# Mutating a minibinder against a DUF4242 domain-containing protein

The starting design is an 88-residue minibinder that lays two helices against its target, a DUF4242 domain-containing protein.

Target sequence: MPKYLIERKMPGAGQLSGDDLRSASQNSNGVLARMQQNGTNVQWVESYVTDDAIHCIYLAPNEEAVHEHARTAGLPADSVRQVRATISPMTAEP

Starting design: GLSPAEVRRMAEAALKVLRLFRERYRRGPKDEEADRSILEALSHQVLVLPLSEESRRRFERAWKRVRGDPERAYDLFERTLEAVIAAN

Modelled complex:
Amino acid sequence: MPKYLIERKMPGAGQLSGDDLRSASQNSNGVLARMQQNGTNVQWVESYVTDDAIHCIYLAPNEEAVHEHARTAGLPADSVRQVRATISPMTAEP
Amino acid sequence: GLSPAEVRRMAEAALKVLRLFRERYRRGPKDEEADRSILEALSHQVLVLPLSEESRRRFERAWKRVRGDPERAYDLFERTLEAVIAAN
């Protein structure tokens, strides 16, 4: 399934508390569950919170499914880019 | 078909997210474009709820009027979500 990198600009995101992050995660999971029940398989892999943005990795059938999740969850999706490759130190191994 | 309980849960979840974004807006650095993008995202979340046609039209007109004023926009979104919770 295609993988997407999503940038969500959110000034002050780095100052969100653990409780704030938990609440935002619960909202996103509820939307994902509902989309899956309706036949759209979108999976949240993980997210990285920086000072002024949240950077999300999702698996989705297409870019429109990523936007549908964002609209339903009330989350900005300022950039949506398909991941073409994932590399790590293990990629250097024979 | 969403049940009243599901609608209530959706609205309660949206209200928590709204309050989180509002607090961040008030205390965090200002960025007009980012703040506008967040408000647009929140407006879409409200419009996903099964509002009556009358309530939807009222919300859309009000949103157009307040979209340049974040505090008024947050007030509108909160009042709308609270009304959904109270009705379900």

The binder's first helix meets target R34, N27, D20, L16, M10 and P11, and the following loop covers target P11 and G12. Its second helix runs from target K9 and P11 along target D78 to R71.

All structures and binding outcomes here are computed predictions, not assay measurements. Each design is ranked against the parent, the best design so far.

## F21->V

Binder F21, in the first helix, rests on target M10. Is the binder worse after F21->V?

Yes, it is predicted to bind far worse, with no reliable placement on the target. Valine probably cannot reach the nonpolar surface that the ring covers.

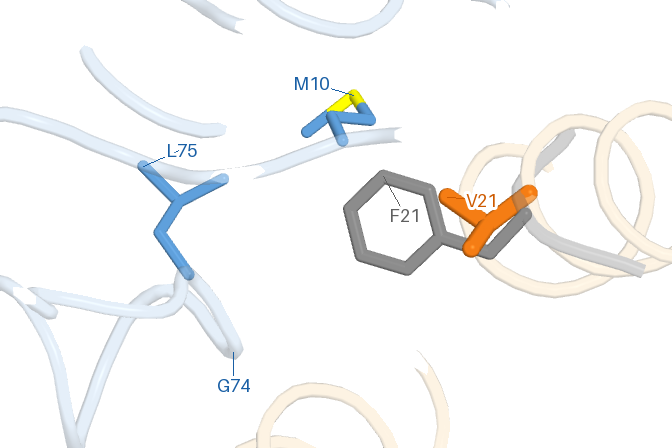
F21->V laid onto the parent's pose, with the old side chain gray, the new one orange and target M10, G74 and L75 blue. The close-ups each come from a single predicted structure, whose polar contacts are dashed; only those that persist from model to model count as bonds in the text.

## A34->V

Binder A34, in the second helix, touches target K9 and P11. Does A34->V undermine what the parent does well?

Yes, predicted binding suffers greatly, and the pose becomes uncertain. A branched side chain may crowd this close approach.

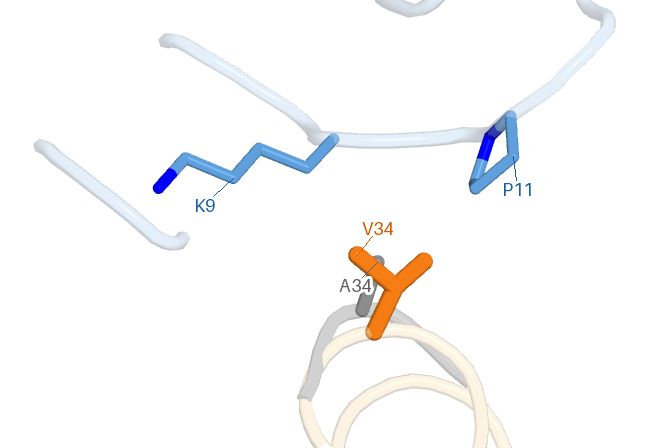
A34->V laid onto the parent's pose, beside target K9 and P11.

## M10->S

Binder M10, in the first helix, lies against target R34. Does the M10->S design lose affinity?

Yes, much predicted affinity is lost, and no dependable complex emerges. Serine is probably too short to replace methionine along the arginine side chain.

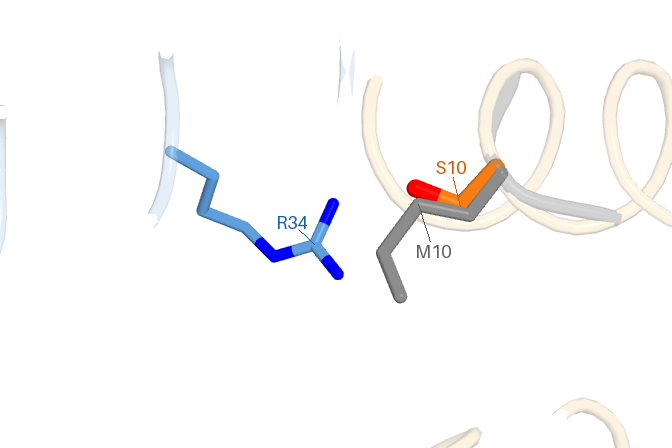
M10->S laid onto the parent's pose, beside target R34.

## V48->S

Binder V48, in the second helix, contacts target T72. Is the binder worse after V48->S?

No, it is predicted to bind better and becomes the parent. S48 keeps the contact, and binder A13 now meets target N27. A small polar group may suit the neighboring threonine, although no new hydrogen bond appears.

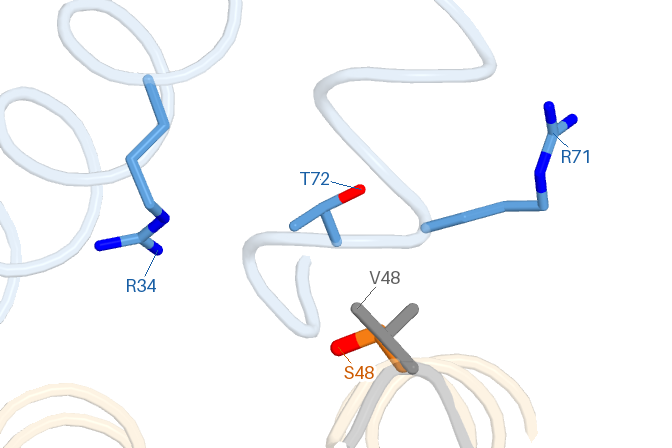
V48->S with target R34, R71 and T72.

## A13->D + R24->L

In the parent's first helix, A13 touches target N27 and R24 touches target L16. Does A13->D + R24->L undermine the fit?

No, the pair improves predicted binding, and both mutations carry forward. D13 still meets target N27, while L24 sits against target G12 and L16. Leucine plausibly suits this nonpolar patch, but neither mutation is tested alone.

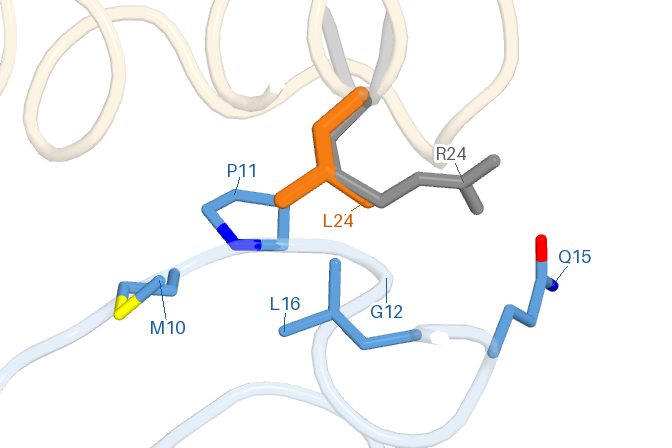
R24->L with target M10, P11, G12, Q15 and L16.

## H44->M + S48->H

Binder H44 and S48, in the second helix, contact target R71 and T72 respectively. Does H44->M + S48->H cost affinity?

Yes, predicted affinity falls. Both positions keep their partners, but binder Q45 no longer rests on target T72. The pair may shift this end of the helix; their separate effects are unknown.

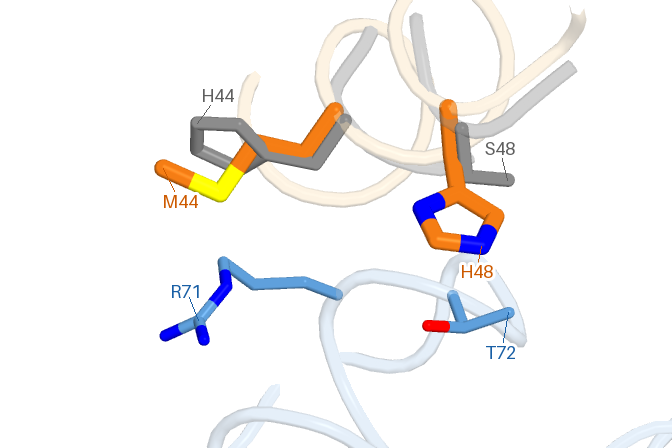
H44->M + S48->H with target R71 and T72.

## A34->L

In this parent, binder A34 touches target P11. Is the binder worse after A34->L?

Yes, it is expected to bind far worse. L34 reaches target K9 and P11, but binder D31 loses target P11, and binder I38 and A41 lose target P76. As with valine, the extra bulk probably wedges the surfaces apart.

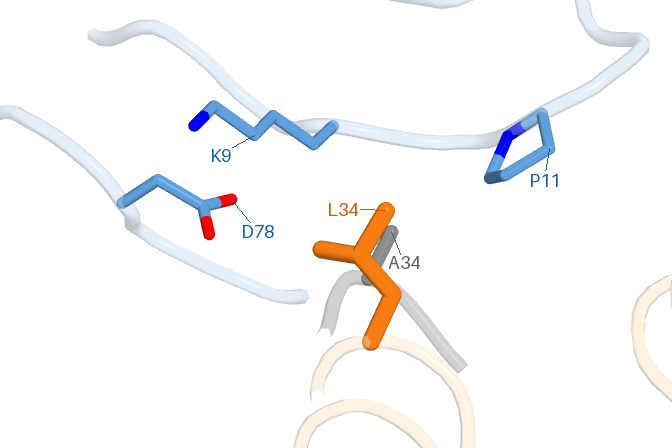
A34->L with target K9, P11 and D78.

## D13->E + A41->L

Binder D13 meets target N27, while A41, in the second helix, nestles against target G74, L75 and P76. Does D13->E + A41->L undermine the parent's fit?

Yes, modelled binding drops sharply, leaving no trustworthy pose. Leucine may overfill the alanine's space, though the glutamate could also contribute.

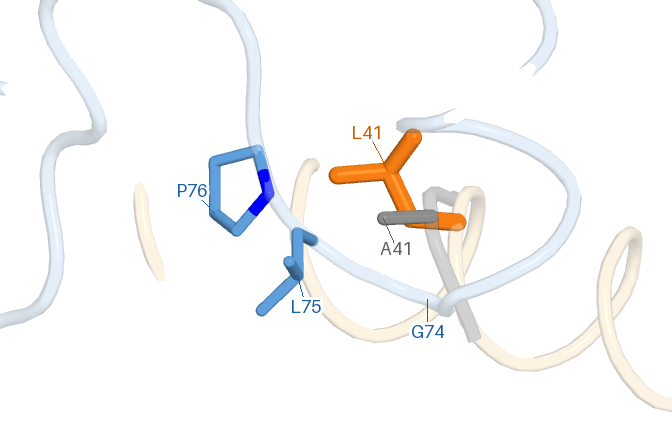
A41->L with target G74, L75 and P76.

## Q45->N

Binder Q45, in the second helix, lies along target T72 to G74. It hydrogen-bonds to target N27 and the A73 backbone, and shares a backbone hydrogen bond with target R71. Does the Q45->N design lose affinity?

Yes, predicted affinity is lost. N45 keeps the R71 bond and gains one to the target T72 backbone, but loses those to N27 and A73. The shorter amide apparently cannot bridge them.

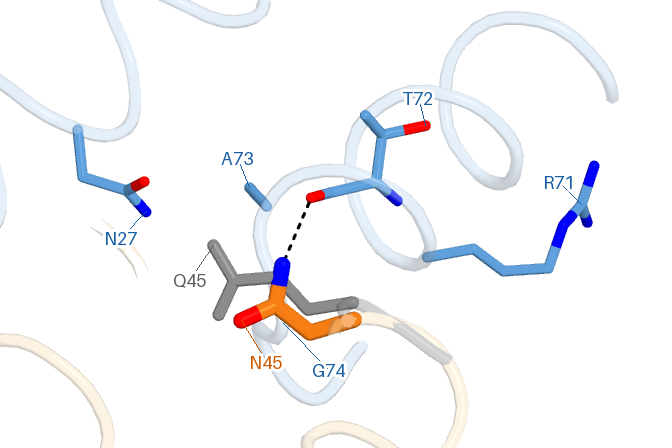
Q45->N with target N27 and R71 to G74.

## Q45->F

Binder Q45 links target N27 to the target A73 backbone. Is the binder worse after Q45->F?

Yes, it is predicted to bind far worse. The ring touches target N27, A73 and G74, and the backbone bond to target R71 survives. Binder R27 gains a hydrogen bond to the target Q15 backbone, while binder D13 loses target N27. Nonpolar contact seemingly cannot replace the amide's hydrogen bonds.

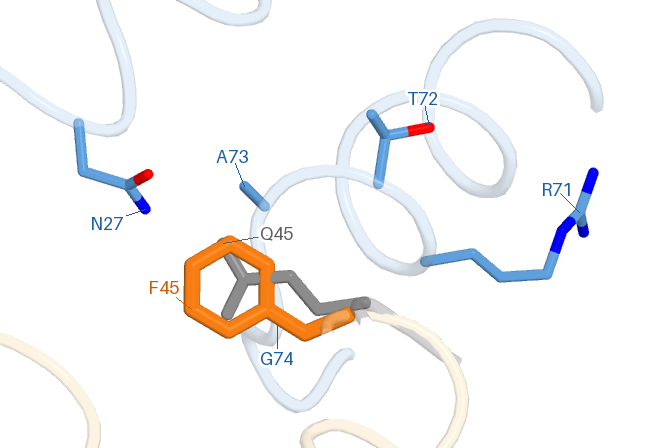
Q45->F with target N27 and R71 to G74.

## L24->K + P29->A

Binder L24 covers target G12 and L16, and P29, in the binder's loop, rests on target P11. Does L24->K + P29->A undermine this arrangement?

Yes, computed binding is far poorer. K24 only grazes target P11 and G12, A29 hardly reaches P11, and binder I38 loses target P76. Looser nonpolar packing is the likely cause, through either mutation or both.

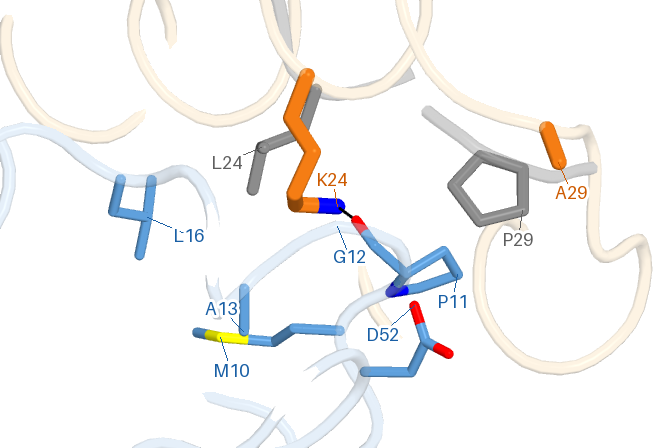
L24->K + P29->A with target M10 to A13, L16 and D52.

## D13->Q

Binder D13 sits against target N27. Does the D13->Q design lose affinity?

No, predicted affinity is about the same, and the parent stays. Q13 instead hydrogen-bonds to the target Q26 backbone, which suggests that a negative charge is not essential here.

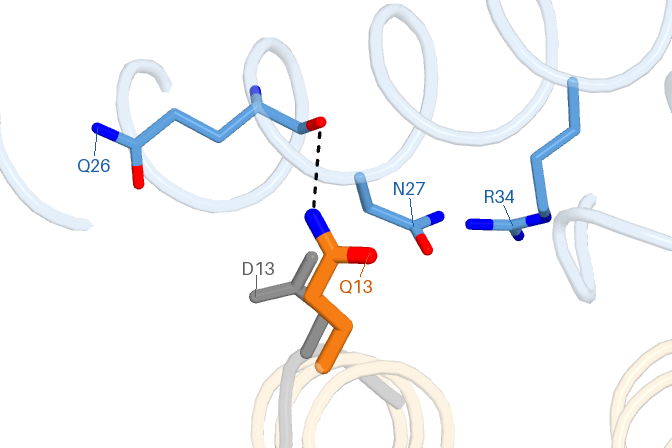
D13->Q with target Q26, N27 and R34.

## D31->A + A41->V

Binder D31, in the loop, touches target P11, and binder A41 meets target G74 to P76. Is the binder worse after D31->A + A41->V?

Yes, it is predicted to bind far worse. A31 keeps its contact, but binder V41 and I38 lose target P76, H44 loses target R71, and Q45 loses its bond to target N27. Binder F21 gains target P76, and binder R27 forms a salt bridge with target D20. Valine may displace the second helix, though its effect is not isolated.

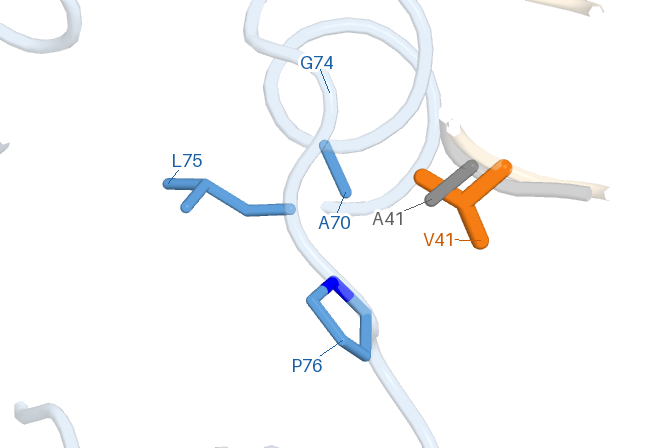
A41->V with target A70, G74, L75 and P76.

## L20->N + Q45->M

Binder L20, in the first helix, contacts target L16 and D20, while binder Q45 bridges target N27 and A73. Does L20->N + Q45->M undermine the interface?

Yes, predicted binding weakens greatly. N20 retains only target D20, and binder D31 loses target P11. M45 keeps its packing and backbone bond but makes no side-chain hydrogen bonds. Losses at either position could be responsible.

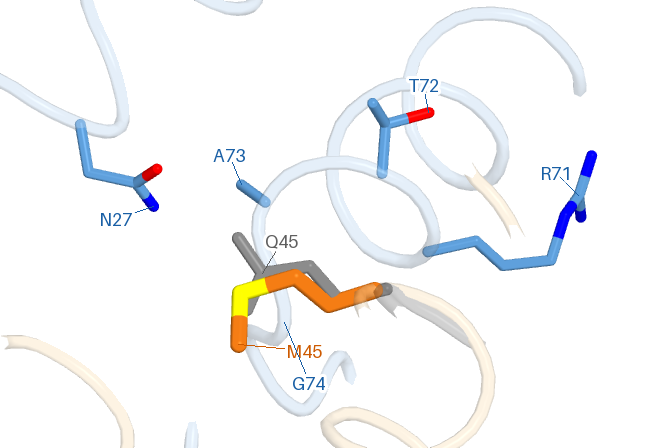
Q45->M with target N27 and R71 to G74.

## E23->R

Binder E23, in the first helix, has no consistent partner on the target. Does the E23->R design lose affinity?

No, it gains predicted affinity and becomes the parent. R23 forms a salt bridge with target D20, probably turning repulsion between two acidic groups into attraction.

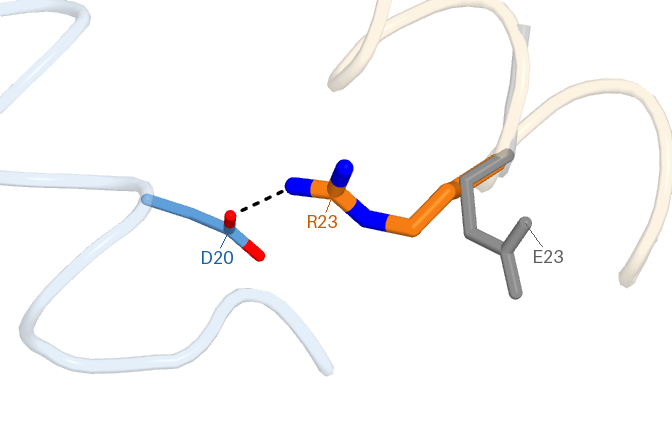
E23->R with target D20.

## L42->G

Binder L42, in the second helix, only brushes target G74. Does L42->G undermine what the parent does well?

No, predicted binding keeps pace, and the parent is retained. G42 also just skims target G74, while binder I38 gains target M10 and binder F21 loses target L75. This leucine seems to add little to the interface.

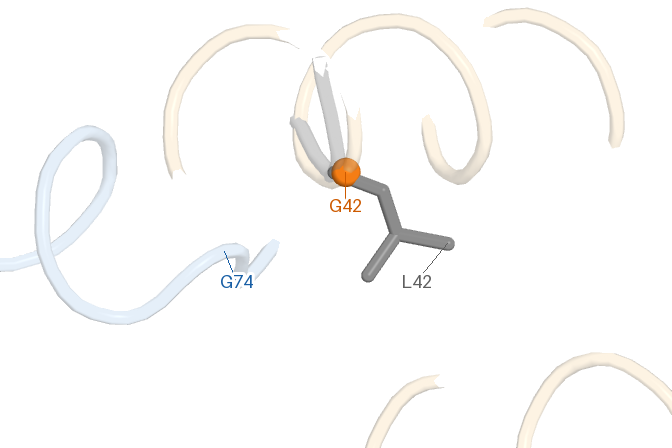
L42->G with target G74.

## The best design and what the target favors

The best design carries A13->D + E23->R + R24->L + V48->S. It is predicted to bind far better than the start, with a confidently modelled interface.

Final sequence: GLSPAEVRRMAEDALKVLRLFRRLYRRGPKDEEADRSILEALSHQVLSLPLSEESRRRFERAWKRVRGDPERAYDLFERTLEAVIAAN

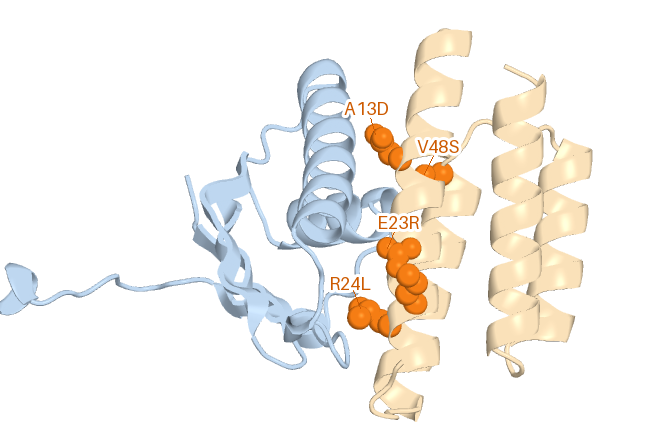
The final complex, with the target pale blue, the binder pale orange and side chains that differ from the start as orange spheres.

In the binder's first helix, the predictions favor sizable nonpolar side chains: M10 against target R34, and F21 against target M10. Binder L20 and L24 appear to suit target L16, though that evidence comes from paired mutations. Arginine is favored at binder position 23, opposite target D20, while position 13 accepts aspartate or glutamine.

In the second helix, the predictions favor alanine at 34 and probably 41, where the target comes close, and serine over valine at 48. Position 42 appears to matter little. Glutamine at 45 has the reach and polarity to link target N27 with the target backbone at A73. The changes to avoid, by these predictions, are enlarging the close-fitting alanines, shrinking the nonpolar anchors and replacing that glutamine with a shorter or nonpolar side chain.